A minibinder against the Rhizobium protein propeptide PepSY and peptidase M4

Target sequence: MMIAGSTLTLLLMVAAHSPASADADNRPRHEQDMERQRIRDDVERGVTKSLATLRQIVLARVAGQIVSTKPDREDDRLIYEFRILRDDNRMIEVEVDAASGDILEIENE

Starting binder sequence: SEQARLEKPMTEDDLMLMDKLKYDFLQAVKRAAKERGEDSPAAIQAVFKAFVPVLLPVMRRRVEERLAREAREGRR

Modelled complex:
Amino acid sequence: MMIAGSTLTLLLMVAAHSPASADADNRPRHEQDMERQRIRDDVERGVTKSLATLRQIVLARVAGQIVSTKPDREDDRLIYEFRILRDDNRMIEVEVDAASGDILEIENE
Amino acid sequence: SEQARLEKPMTEDDLMLMDKLKYDFLQAVKRAAKERGEDSPAAIQAVFKAFVPVLLPVMRRRVEERLAREAREGRR
Repeated sequence: MMIAGSTLTLLLMVAAHSPASADADNRPRHEQDMERQRIRDDVERGVTKSLATLRQIVLARVAGQIVSTKPDREDDRLIYEFRILRDDNRMIEVEVDAASGDILEIENE
Repeated sequence: SEQARLEKPMTEDDLMLMDKLKYDFLQAVKRAAKERGEDSPAAIQAVFKAFVPVLLPVMRRRVEERLAREAREGRR
């Protein structure tokens, strides 16, 4: 057990200074739960690739740290919008088709 | 890589939660830097990069606790 307790305390203090649920999703809780369940079911059925796989596809194209993953459903097509923080502090947005793994868009912010 | 290995047992829910925590932390650091007039991209990046290695063990423990709970409940 080599992790210092001060590091955990620092994380808790940062979380306490962030507004809980500051990134509001305007959808009702029920619709959010249904979409999450559908995403899990589709991966289990092989309809879409797992998010772990899609993250590897994206990071092979755009190196950095994924800091945002937003599922977006368009006409039953699931698209993930990833935001990647690069080492030079630029933010890159990448849209990926969840079924095919195809990268649909790469955009600098 | 170490992060890719740690992510293998994570579900979609686990990964989205981890990314939300990373995002919320990054936004908090940016707000604090802006309020202080110390909006240095390099400084913000350094603080964020120090956070990530601390978050990964927290996520690992969460996954382990879920798997242990599922084993006790006879998951189908």

All structures and binding effects described here were predicted by computation, and none was measured.

Trial 1. Gln3→Trp/Glu7→Ala/Asp19→Glu/Arg31→Trp was predicted to diminish binding greatly relative to the starting binder, which served as the first reference. The variant could not be placed reliably on the target. In the reference, binder Glu7 and Asp19 both formed salt bridges with target Arg55, whereas binder Gln3 and Arg31 only grazed the target. Removing one carboxylate and extending the other may have disrupted this pairing, but the four effects could not be separated.

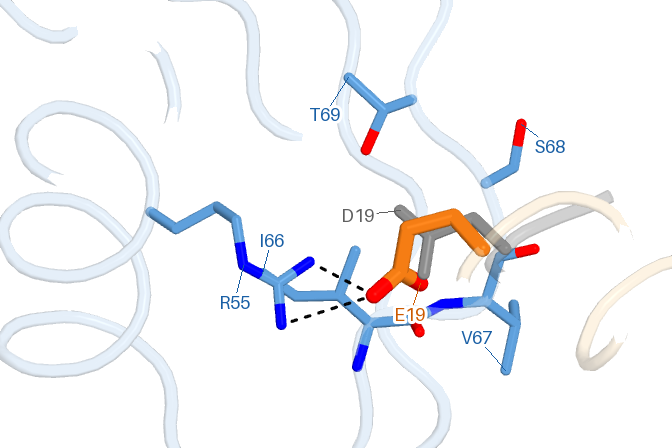
Asp19→Glu beside target Arg55, Ser68 and Thr69, with the old side chain in gray, the new one in orange and target residues in blue. In every panel, a dashed line is a polar contact in that particular model; some don't hold up in repeat predictions, and the text doesn't count them.

Trial 2. A large loss of binding was predicted for Leu67→Lys, in the binder's third helix. Neither side chain made lasting contact with the target. Elsewhere, binder Met16 gained contact with target Thr69, and binder Glu7 lost its bridge to target Arg55. Replacing a hydrophobic residue with a charged one may have disturbed the binder's own packing.

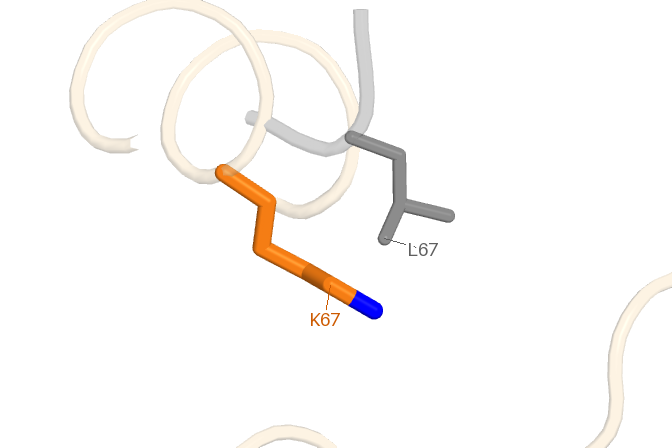
Leu67→Lys, with the old binder overlaid on the new pose and no target residue near enough to draw.

Trial 3. Gln3→Thr/Met16→Ser/Gln45→Lys/Phe51→Leu was predicted to diminish binding sharply, and no dependable complex emerged. Binder Met16 had rested against target Ile39, Leu51 and Pro71, a hydrophobic patch that a small, polar serine would cover poorly. Binder Gln45 had hydrogen-bonded to the backbone of target Arg86 and Asp87. Either change could have contributed, but neither was tested alone.

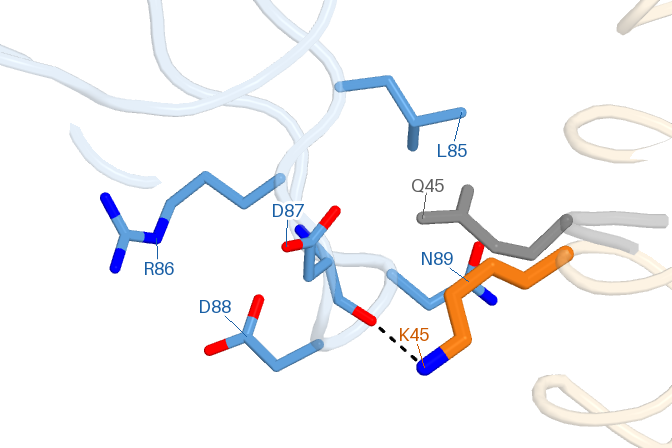
Gln45→Lys beside the target segment from Leu85 to Asn89.

Trial 4. On its own, Asp19→Gln was predicted to diminish binding greatly, leaving the binding mode uncertain. From the binder's second helix, the aspartate had bridged to target Arg55, lain against Ser68 and Thr69, and hydrogen-bonded to the latter. Glutamine is longer and neutral. Together with the glutamate in trial 1, this suggested that the site favored a short carboxylate.

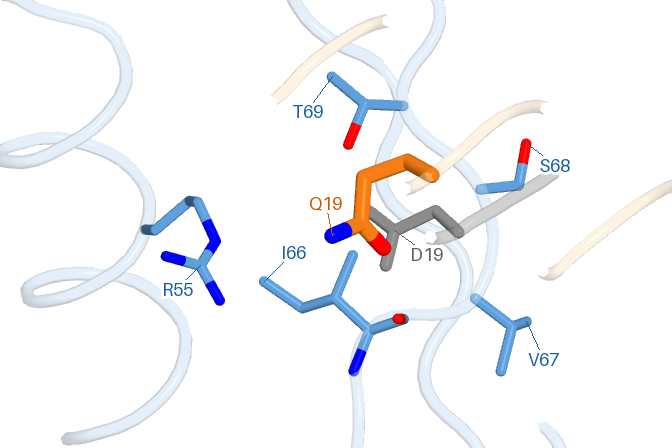
Asp19→Gln beside target Arg55 and the segment from Ile66 to Thr69.

Trial 5. Predicted binding was essentially unchanged by Lys49→Arg, and the reference was retained. The lysine, in the binder's third helix, had formed a salt bridge with target Asp87. Arginine kept the charge but did not sustain the contact, which implied that this bridge contributed little.

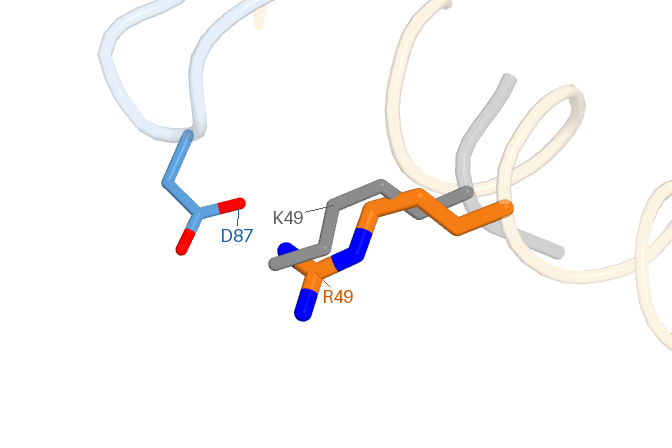
Lys49→Arg beside target Asp87.

Trial 6. Val52→Ile was predicted to boost binding, and the variant became the reference. The valine, in the binder's third helix, had sat against target Gln65, which the isoleucine only brushed. The contacts therefore did not explain the gain, although the extra methylene group may have improved packing within the binder.

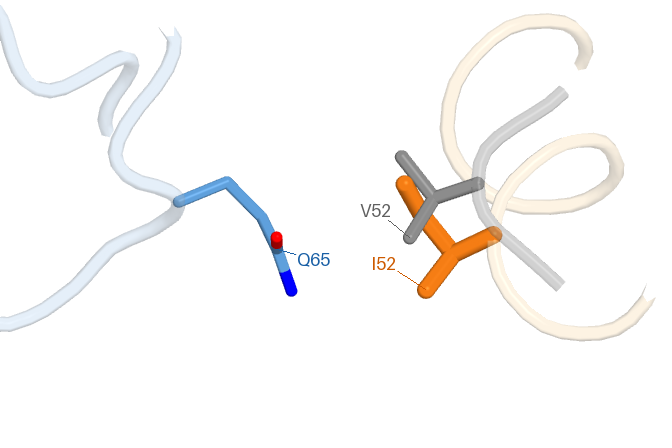
Val52→Ile beside target Gln65.

Trial 7. For Glu7→Tyr/Glu12→Asp/Tyr23→Phe/Asp24→Glu, the prediction was greatly diminished binding. Binder Tyr7 could not replace the salt bridge to target Arg55. The shorter binder Asp12 kept its contact and backbone hydrogen bond with target Leu51, but touched Ser50 in place of Ile39 and Val43. Binder Phe23 met target Val67 as tyrosine had, and position 24 remained unengaged. The changes at positions 7 and 12 were plausible causes, though neither was isolated.

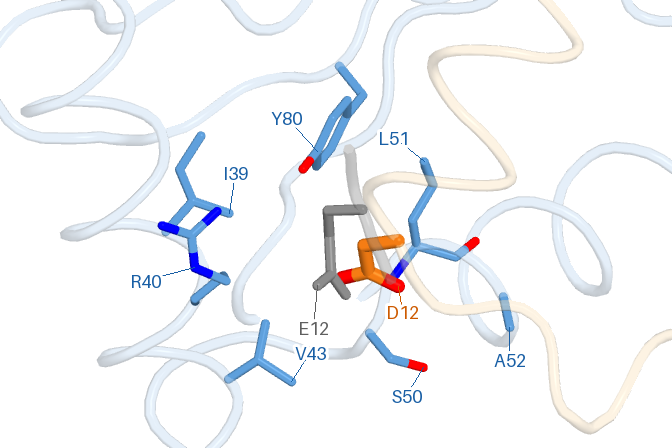
Glu12→Asp beside target Ile39, Val43, Ser50 and Leu51.

Trial 8. Thr11→Ser made no appreciable difference to predicted binding and was not carried forward. Neither residue, in the loop before the binder's second helix, held a contact with the target. Serine preserved the hydroxyl group, and the methyl group appeared dispensable.

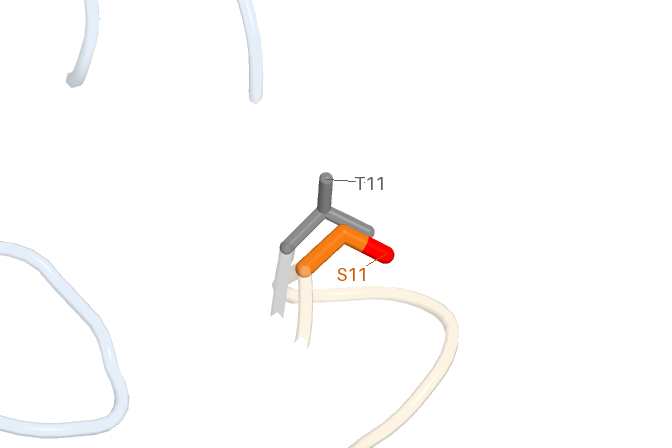
Thr11→Ser, with no target residue near enough to draw.

Trial 9. Ala43→Val, in the binder's third helix, was predicted to diminish binding substantially. Alanine had made no persistent target contact, and valine only skimmed target Leu10. Binder Asp13 gained contact with target Arg36, but the Glu7 bridge to target Arg55 was lost, as were the interactions of binder Lys22 and Phe48 with target Gln65. The bulkier, β-branched side chain may have altered how the helices were seated.

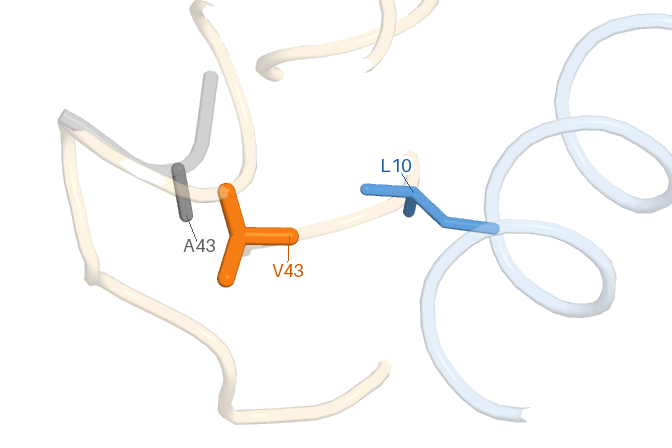
Ala43→Val near target Leu10, with the old binder overlaid on the new pose.

Trial 10. With Asp13→Glu, predicted binding stayed about level, and the reference stood. The aspartate, early in the binder's second helix, had paired with target Arg40, and the longer glutamate bridged to both Arg36 and Arg40. Binder Asp19 also gained contact with target Ile66, while binder Glu12 lost target Val43. Either acid appeared to suit this basic patch.

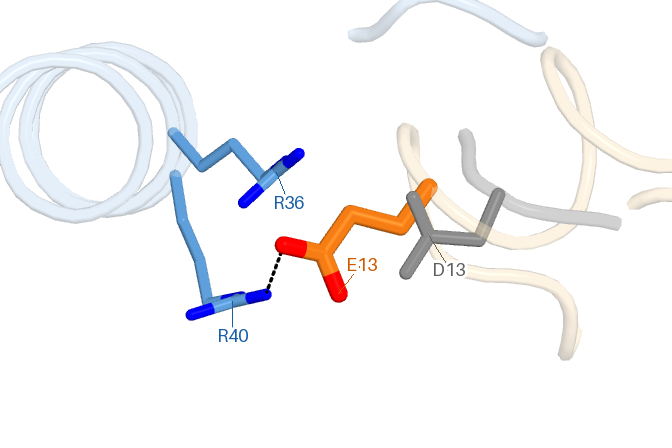
Asp13→Glu beside target Arg36 and Arg40.

Trial 11. Tyr23→Glu was predicted to diminish binding greatly. The ring, on the binder's second helix, had lain against target Val67. Glutamate instead hydrogen-bonded to target Ser68 and bridged to Arg83, and the binder moved on the target. Despite further polar contacts, binder Glu7 lost target Arg55, and binder Glu12 lost target Ile39 and Val43. The new interactions apparently did not compensate for the lost hydrophobic contacts and the displacement.

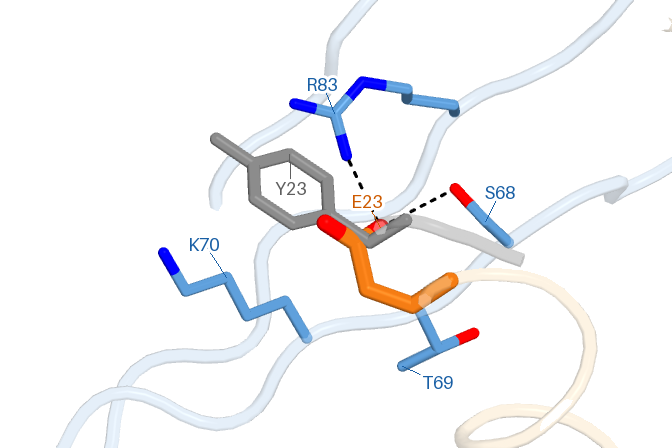
Tyr23→Glu near target Ser68 and Arg83, with the old binder overlaid on the new pose.

Trial 12. Little change in binding was predicted for Leu15→Phe, which was not adopted. Both side chains, on the binder's second helix, nestled against target Leu51, Ala52 and Arg55. The site seemed to accommodate a larger hydrophobic group without benefiting from it.

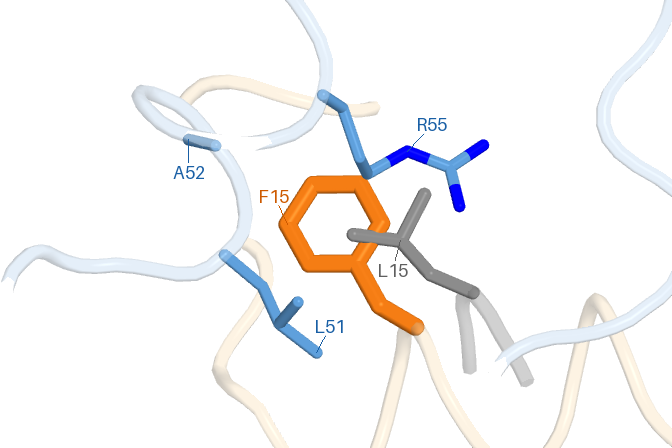
Leu15→Phe beside target Leu51, Ala52 and Arg55.

Trial 13. A boost in binding was predicted for Val47→Pro, which was carried into the reference. Valine had not engaged the target, and proline made only glancing contact with target Leu11. However, binder Asp13 and Met16 both gained interactions with target Arg36, and binder Leu26 reached target Val67, while binder Pro41 no longer rested on target Asn89. Proline can bend a helix, and here it may have adjusted the third helix to improve the fit elsewhere.

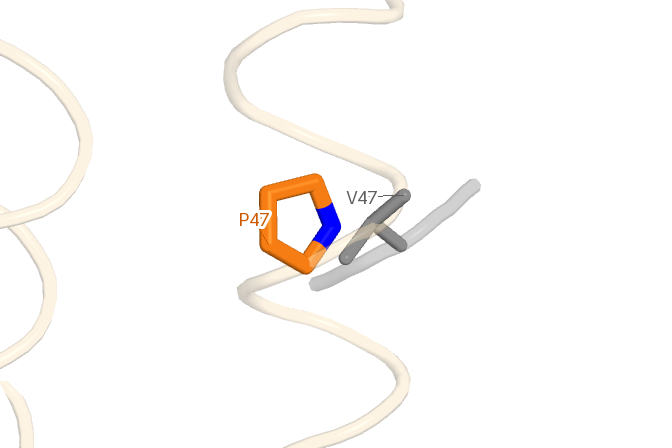
Val47→Pro, with no target residue near enough to draw.

Trial 14. Tyr23→Ile/Asp24→Pro/Leu26→Asp/Gln45→Trp was predicted to diminish binding severely, and gave no credible placement. Binder Tyr23 and Leu26 had covered target Val67, with Leu26 also reaching Leu85, and binder Gln45 had hydrogen-bonded to target Asn89 and the Arg86 backbone. The variant put a charge at a hydrophobic site, exchanged an amide for a bulky ring and placed proline within the second helix. Any of these could have contributed.

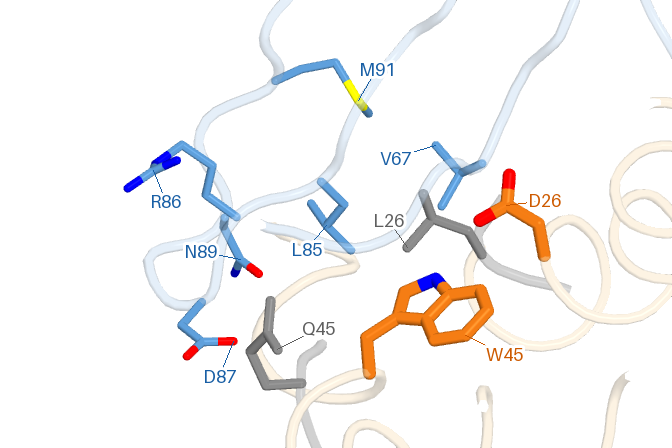
Gln45→Trp and Leu26→Asp near target Val67, Leu85, Arg86 and Asn89, with the variant overlaid on the earlier design's pose.

Trial 15. Met18→Phe/Gln27→Thr/Glu38→Asp/Pro53→Lys was predicted to boost binding, and the reference took on all four substitutions. Binder position 18 touched target Arg55 only lightly before and after, and the other three stayed clear of the target. Binder Gln3 gained a hydrogen bond to target Gln65, while binder Lys49 lost its bridge to target Asp87. The benefit was probably indirect and could not be assigned to one substitution.

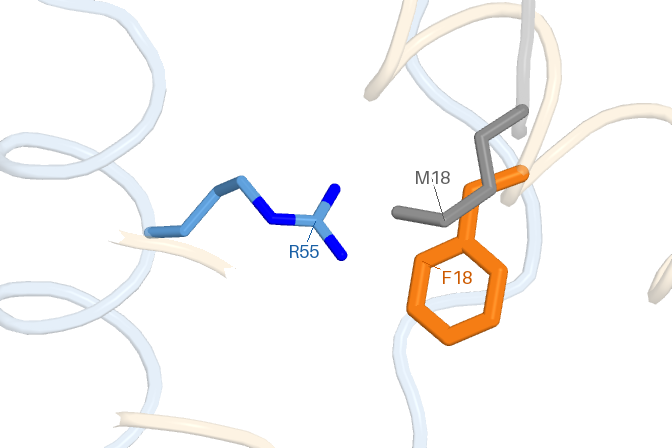
Met18→Phe beside target Arg55.

Trial 16. Glu7→Pro was predicted to diminish binding and was not retained. Proline, in the binder's first helix, abolished the salt bridge to target Arg55. Binder Gln3 and Lys22 also lost their hydrogen bonds to target Gln65, although binder Asp19 gained contact with target Thr69. As with alanine and tyrosine, the missing carboxylate was a likely factor, and proline may also have distorted the helix.

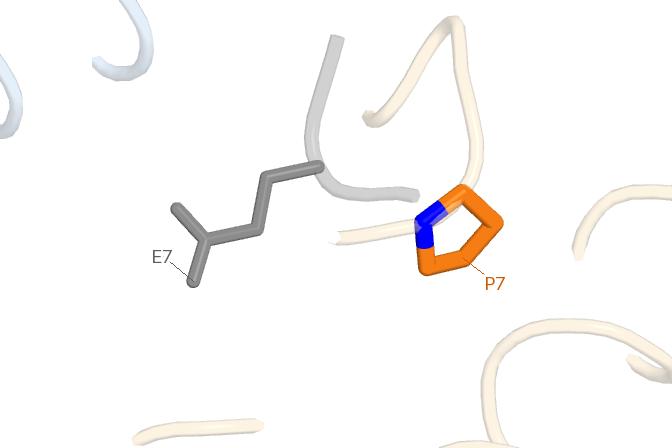
Glu7→Pro, with the old binder overlaid on the new pose and no target residue near enough to draw.

The best design came from trial 15 and carried Met18→Phe/Gln27→Thr/Glu38→Asp/Val47→Pro/Val52→Ile/Pro53→Lys. Its interface was modelled with confidence, and it was predicted to bind far better than the starting binder.

Final binder sequence: SEQARLEKPMTEDDLMLFDKLKYDFLTAVKRAAKERGDDSPAAIQAPFKAFIKVLLPVMRRRVEERLAREAREGRR

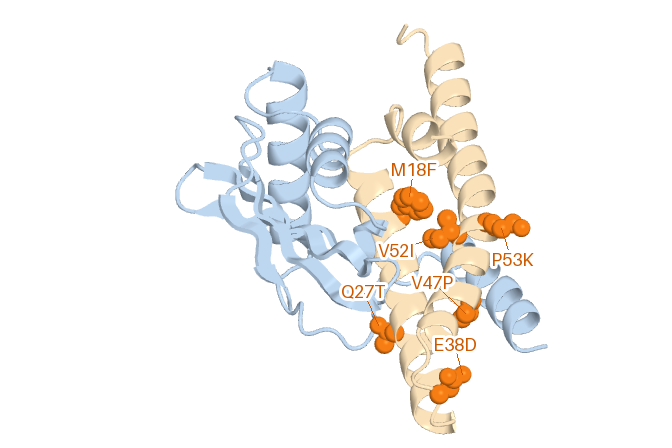
The final complex, with the target in pale blue, the binder in pale orange and side chains that differ from the start as orange spheres.

Overall, the predictions favored acidic binder residues facing the target's arginines: Glu7 and the short Asp19 at Arg55, and either acid at position 13 near Arg36 and Arg40. They also favored hydrophobic cover at two sites. Around target Leu51, this came from binder Met16, leucine or phenylalanine at position 15, and the aliphatic stem of Glu12. Over target Val67 and neighboring strand residues, it came from binder Tyr23, Leu26 and Phe48. Hydrogen bonds from binder Gln3 and Lys22 to target Gln65, and from binder Gln45 to target Arg86 and Asn89, added to the modelled interface, though none of these three residues was varied alone.

The predicted gains arose at positions with little direct target contact, including Pro47 and Ile52, while the main contact residues were preserved. The predictions argued against removing the carboxylate at binder position 7 or 19, placing an acid at 23, introducing valine at 43 or replacing Leu67 with lysine. An extra salt bridge did not by itself improve predicted binding.